Target, GTP cyclohydrolase 1: MDTKKIEAAVAQIIEAVGEDGSREGLQETPQRIAKMYQEIFAGLGETAEEHLAKSFEIIDNNMVVEKDIFFHSMCEHHFLPFYGKVHIAYVPNGRVAGLSKLARTVEVYAKKPQIQERLTVEIAEALMDYLGAQGALVWVEAEHMCMNMRGVRKPGTATVTTAARGVLATDKDLKNEAYKLMGH

Starting minibinder, 64 residues: SELEEIIEQVYEYWRKGEFDKYDDDEEIIESMGDLLHYLAQQRGVDLSPEEIEELAQEIFDAVQ

The two are predicted to dock like this:
């Protein structure tokens, strides 16, 4: 990540919006934003492969459901946040990922410019590709700052996206059980 | 008890070498906590995040 280029760009944005970049409150804003982008875009160029490789061998492939994995992401259309929670259900194939590894999987794909639908799909595909799950169902529920503070201005509205793969896409009874365990 | 059986299962995973893939003690302890959470969930045992963290540390200390 080129932090000096980010600093220069932010300084130009401050000037272009009609503010004084030399005033005390704005003098260090370019550096603060560049540093912030290192944190909130830490997932650029990353996958969940190494996190999901650190899994446990199991015998019984009972469905696993983890709820309320909180996340923050950045909408690629306006660079405004969207944030909320992820619910994950999957059917193992001899291995399970620990909750900390599922949380890191969400974080990897959330920490980059995103669309909620793509975030949802990427998490589901990571479980299939890197954990070898027989099926995955991912539920993302989020508020979008672009809806809260601009345009339609509908604060508190949540957008829900889902992605299903494998047996959780094809077996409706199993999918309904997963939704029930998620609290839906 | 169900909790004693869960703790013994974590010891079995240790003895099998399932924690050898981690680089440091903090990762091992976190992964023991993840395993405790998973096993408790499968058996319907309710463990708080704080209880899981304490148990993981105790198990780690015991296997040193």

The site on the target comprised a loop from Lys54 to Ile58, the stretch from Asn62 to Glu66 that enters a strand, and the region from Arg95 to Arg104, where a loop leads into a helix. The binder met it with two helices and their connecting loop. Below, residues numbered under 50 belong to the binder and the rest to the target. All structures and outcomes were computed, and none was verified experimentally.

## Variant 1

The changes p.Lys21Ser and p.His37Tyr were made in the starting design. In the binder's loop, Lys21 had rested against target Lys54 and hydrogen-bonded to the Ser55 backbone, near the like-charged Arg95. On the second helix, His37 had hydrogen-bonded to Glu66 and touched Leu99.

The variant ranked lower and was dropped. Tyr37 kept both histidine contacts, but Ser21 made no stable contact, suggesting that serine was too short to reach the target's loop.

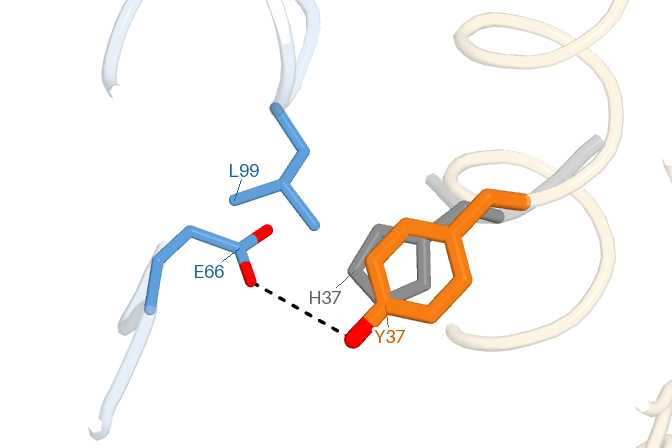
The change p.His37Tyr beside target Glu66 and Leu99, with the old side chain in gray, the new one in orange and target residues in blue. Dashes in these pictures mark polar contacts in a single prediction; a bond that most other predictions lack is treated as absent in the text.

## Variant 2

This variant combined p.Glu30Tyr and p.Gln42Asp on the second helix. Glu30 had hydrogen-bonded to target Ser100 and formed salt bridges with Lys101 and Arg104, while Gln42 had only grazed Asn62 and Met63.

Predicted binding was far weaker. The binder could not be placed reliably, leaving no new contacts to interpret. Removing a carboxylate from a basic patch was a plausible cause, although Asp42 may have contributed.

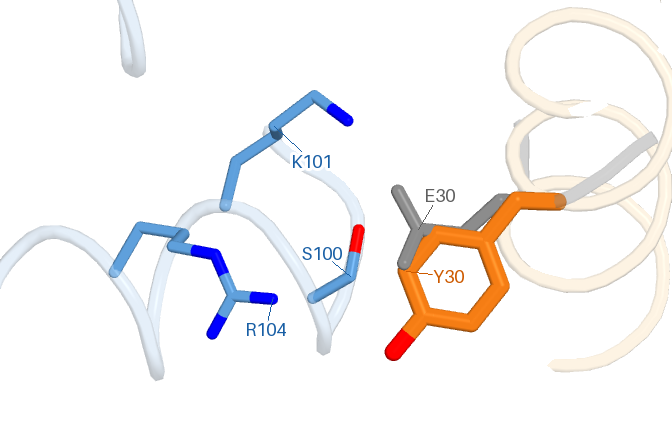
Target Ser100, Lys101 and Arg104 around p.Glu30Tyr.

## Variant 3

Two aromatic residues were replaced, by p.Tyr22Trp and p.Tyr38Leu. The loop residue Tyr22 had leaned on target Lys54, and Tyr38 had covered the nonpolar side chains of Ile58, Val64 and Val96.

The pair was expected to hurt considerably. Trp22 added contact with Phe56, but Leu38 merely brushed its surroundings, probably because it was too small to cover the patch as the ring had.

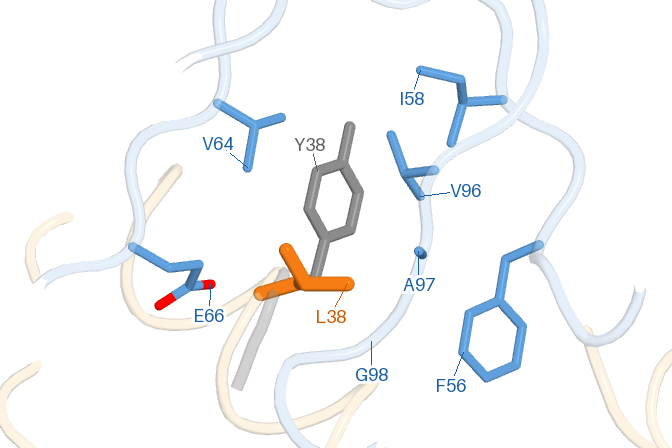
The change p.Tyr38Leu among target residues including Phe56, Ile58, Val64 and Val96.

## Variant 4

Here p.Tyr22Phe accompanied p.Gln42Arg. Tyr22 had lain against target Lys54, and Gln42 had made only glancing contact with Asn62 and Met63.

The modelled interaction got stronger, and this variant became the parent sequence. Phe22 touched Phe56 and Lys101 as well as Lys54, while Arg42 lay along Asn62 and hydrogen-bonded to its backbone. Binder Glu18 gained a hydrogen bond to the Glu57 backbone, although the Glu30–Lys101 salt bridge and the bond from Gln41 to the Val65 backbone were lost. Removing the hydroxyl may have let the ring settle among nonpolar groups, and arginine offered longer reach, but their contributions were not separated.

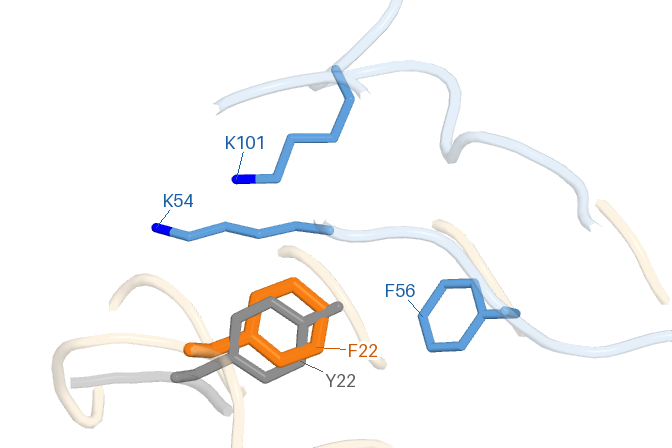
The change p.Tyr22Phe with target Lys54, Phe56 and Lys101.

## Variant 5

The binder's loop received p.Glu18Leu and p.Lys21Ile. Glu18 had paired with target Arg95 and bonded to the backbone of Glu57, despite their shared charge. Lys21 had contacted Lys54 and the Ser55 backbone.

These changes were predicted to diminish binding. Leu18 scarcely reached Glu57, and Ile21 retained only Lys54. Neither side chain could form hydrogen bonds or salt bridges, which likely mattered beside an exposed backbone.

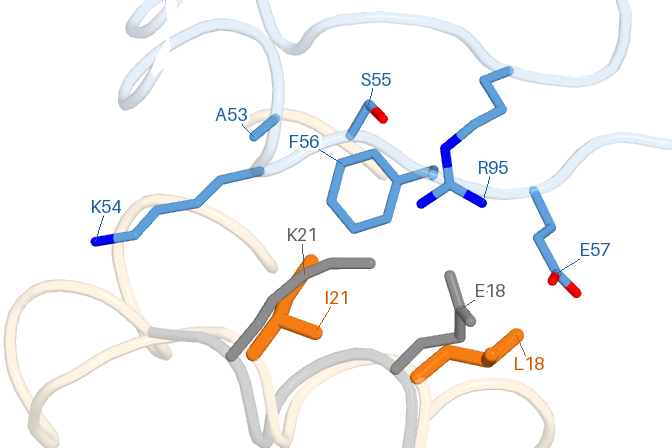
The changes p.Lys21Ile and p.Glu18Leu near target Lys54, Ser55, Glu57 and Arg95.

## Variant 6

In p.Glu18Phe and p.Lys21Leu, the residues replaced were again the glutamate that bound target Arg95 and Glu57 and the lysine that bound Lys54 and Ser55.

This design ranked below the parent sequence. Phe18 settled against Ser55 and Phe56, Leu21 hardly met Lys54, and binder Phe22 lost Phe56. The new aromatic contact apparently did not compensate for the missing polar bonds.

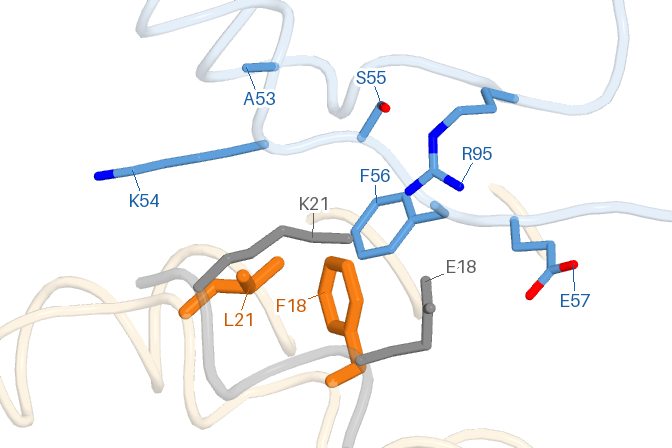
Target residues Ala53 to Glu57 and Arg95 with p.Glu18Phe and p.Lys21Leu.

## Variant 7

Each helix carried one change, p.Tyr13Met and p.Asp34Leu. Tyr13 had touched target Phe56 and hydrogen-bonded to the Glu57 backbone. Asp34 had sat against Gly98, Leu99 and Ser100, bonding to both the backbone and side chain of that serine.

The variant ranked far lower and had no dependable binding position. Aspartate suits the free backbone NH groups at the start of a helix, which leucine cannot satisfy. That loss, the loss of the tyrosine, or both could have been responsible.

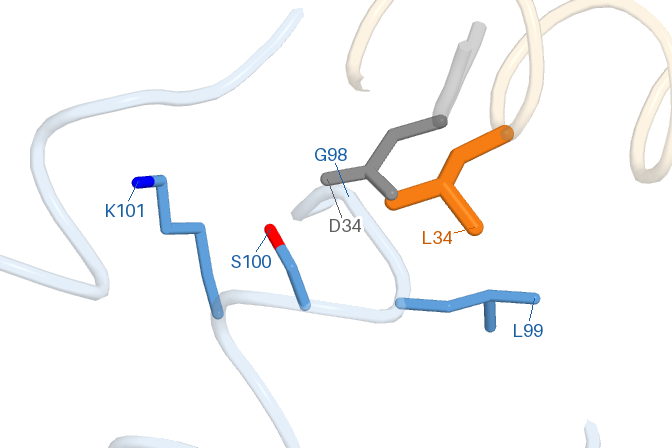
The change p.Asp34Leu at target Gly98, Leu99, Ser100 and Lys101.

## Variant 8

The changes were p.Phe19Trp in the loop and p.Gln41Glu on the second helix. Phe19 had rested on target Phe56, and Gln41 had lightly touched Val65 and Glu66.

The modelled interaction became much weaker. Trp19 still met Phe56, but Glu41 had no persistent partner. Binder Phe22 lost Phe56, and Glu18 lost its backbone bond. The larger ring may have disturbed the loop, or Glu66 may have repelled the new acid.

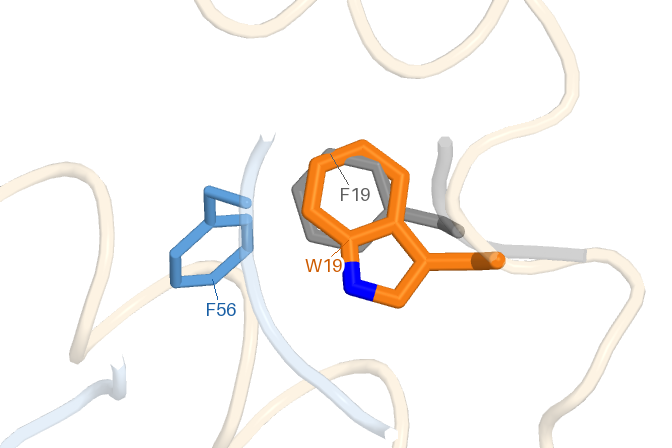
The change p.Phe19Trp next to target Phe56.

## Variant 9

Two glutamates were exchanged, through p.Glu18Val and p.Glu27Asp. Glu18 had engaged target Arg95 and Glu57. On the second helix, Glu27 had lain against Lys54 and formed salt bridges with it and Lys101.

The design was predicted to bind more weakly. Asp27 kept both bridges and added Arg104, whereas Val18 only touched Phe56, which binder Phe22 lost. Removal of the polar contacts at position 18 was the likelier cost.

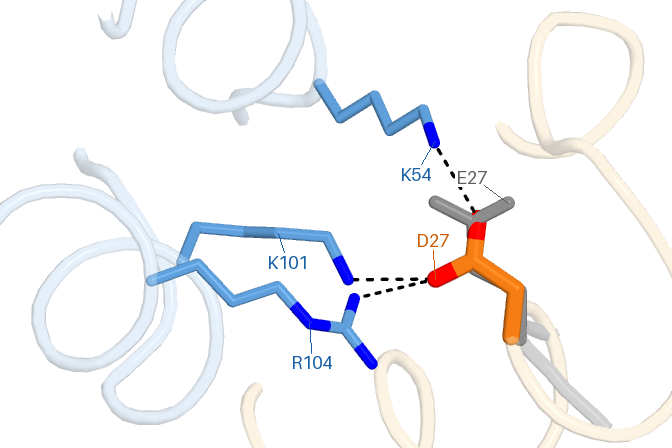
Target Lys54, Lys101 and Arg104 around p.Glu27Asp.

## Variant 10

The second helix received p.Ser31Leu and p.Asp34Lys. Ser31 had been in marginal contact with target Phe56 and Lys101, and Asp34 had hydrogen-bonded to Ser100.

Together they were expected to hurt severely, and no trustworthy complex emerged. Like leucine in variant 7, lysine could not accept the aspartate's hydrogen bonds, and it also brought positive charge toward a basic region. Crowding by Leu31 remained another possibility.

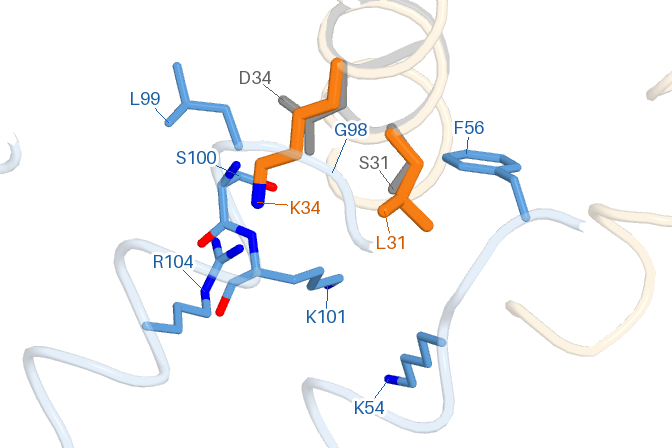
The changes p.Asp34Lys and p.Ser31Leu, laid onto the parent sequence's pose, near target Phe56, Ser100, Lys101 and Arg104.

## Variant 11

This variant paired p.Leu35Ile with p.Arg42Pro. Leu35 had contacted target Phe56, and Arg42 had bonded to the Asn62 backbone.

A lower ranking followed. Ile35 kept Phe56, but binder Phe19 and Phe22 both lost it, and Pro42 made no lasting contact. Proline removed a hydrogen-bond donor and may have distorted the helix, while the branching of isoleucine may have altered packing around Phe56.

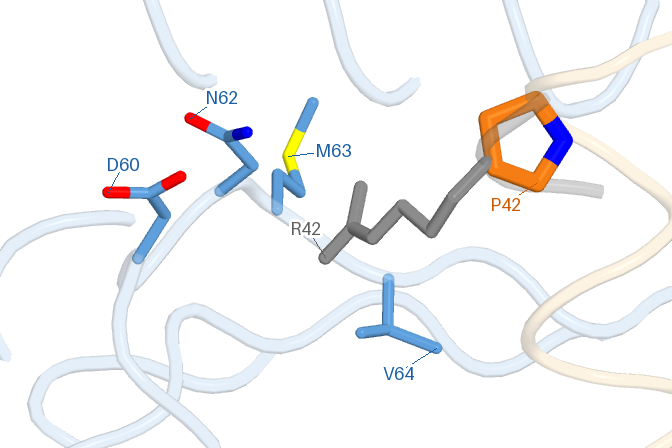
The change p.Arg42Pro with target Asp60, Asn62, Met63 and Val64.

## Variant 12

Here p.Glu27Met was combined with p.Tyr38Leu. Glu27 had bridged to target Lys54 and Lys101, and Tyr38 had covered Ile58 and Val96.

The changes were predicted to diminish binding sharply. Met27 touched Lys54 without any charge pairing, and binder Asp23 also lost its bridge to that lysine. Leu38 met Val64 and Val96 but not Ile58. Both variants with Leu38 thus lost Ile58 and fared poorly, suggesting a preference for the larger ring, although neither isolated it.

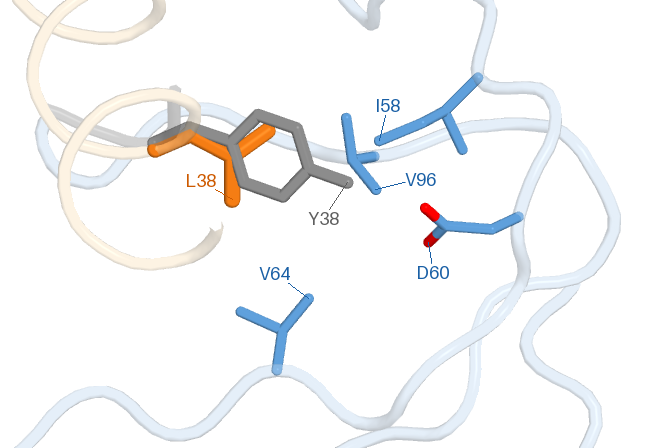
Target Ile58, Asp60, Val64 and Val96 around p.Tyr38Leu.

## Variant 13

Two loop charges were reversed by p.Glu18Lys and p.Lys21Asp. Glu18 had paired with target Arg95 while lying near the acidic Glu57, and Lys21 had bound Lys54 and Ser55 while lying near Arg95.

The variant ranked well below the parent sequence. Lys18 formed a salt bridge with Glu57, but Asp21 found no regular partner, and binder Phe19 and Phe22 both lost Phe56. Relieving like-charge contacts apparently counted for less than preserving the loop's fit.

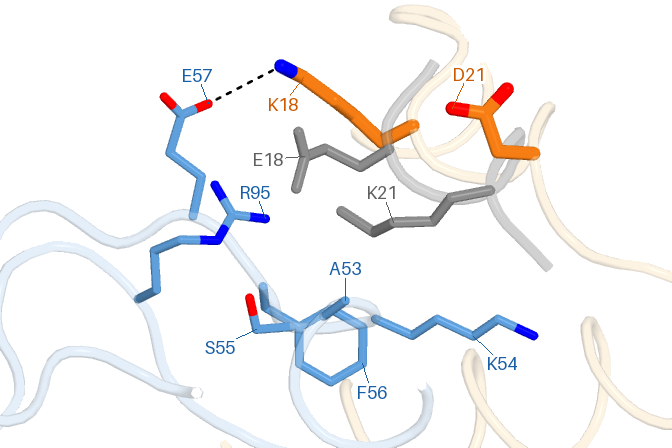
The changes p.Glu18Lys and p.Lys21Asp beside target Lys54, Ser55, Phe56, Glu57 and Arg95.

## Variant 14

Two side chains were shortened, by p.Glu18Asp and p.Glu30Ser. Glu18 had reached target Arg95 and the Glu57 backbone, while Glu30 had touched Ser100 and paired with Arg104.

Much weaker binding was predicted. Asp18 held no consistent contact despite keeping the charge, and Ser30 only skimmed Ser100. Length therefore seemed to matter at position 18, and the lost Arg104 bridge probably added to the cost.

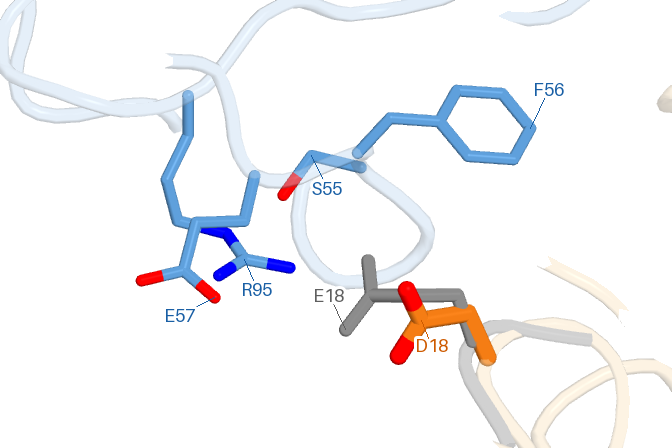
The change p.Glu18Asp with target Ser55, Phe56, Glu57 and Arg95.

## Variant 15

The changes were p.Glu2Lys and p.Lys21Gln. Glu2, on the first helix, had made no sustained target contact. Lys21 had touched target Lys54 and Ser55 and bonded to the Ser55 backbone, close to Arg95.

This variant ranked higher and replaced the parent sequence. Lys2 likewise stayed off the target. Gln21 kept Lys54 and the backbone bond without placing positive charge near Arg95. That probably explained the gain, since serine, isoleucine, leucine and aspartate had all lost the bond, although an indirect effect of Lys2 was not excluded.

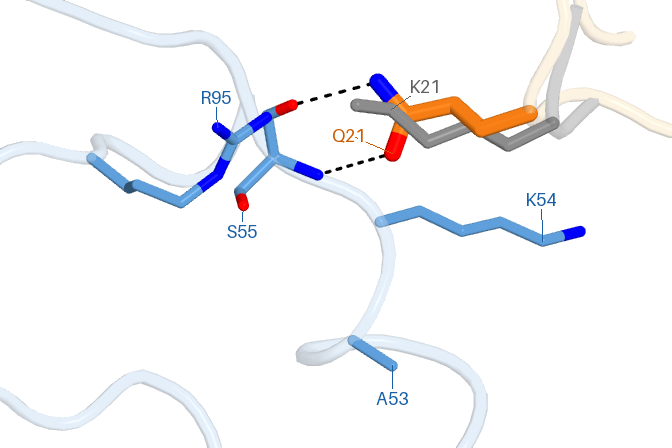
Target Ala53, Lys54, Ser55 and Arg95 around p.Lys21Gln.

## Final design

The best design was variant 15, which carried p.Glu2Lys, p.Lys21Gln, p.Tyr22Phe and p.Gln42Arg. It ranked above the starting design, and its interface was predicted with confidence.

Final sequence: SKLEEIIEQVYEYWRKGEFDQFDDDEEIIESMGDLLHYLAQRRGVDLSPEEIEELAQEIFDAVQ

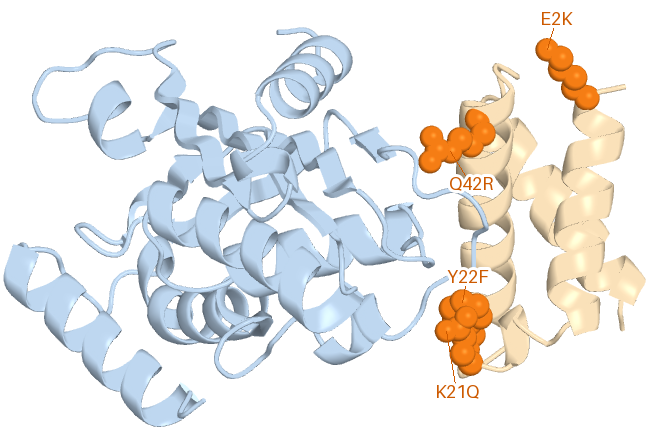
The final complex, with the target in pale blue, the binder in pale orange and side chains differing from the start as orange spheres.

Because changes came in pairs, preferences at single positions remained inferences. The predictions favored surrounding target Phe56 with binder Tyr13, Phe19, Phe22 and Leu35, and covering Ile58 and Val96 with a large aromatic residue at position 38. They favored acids at positions 27 and 30, facing Lys54, Lys101 and Arg104, and aspartate at 34 to hydrogen-bond with Ser100. In the binder's loop, they favored the full length of glutamate at 18 for Arg95 and a long, neutral, polar side chain at 21 for the Ser55 backbone. Toward the end of the second helix, His37 met Glu66, and a long donor such as Arg42 suited the Asn62 and Met63 backbone. The predictions argued against shortening residues 18, 21 or 38, removing the acids, trading polar bonds for hydrophobic bulk, and disturbing the rings around Phe56.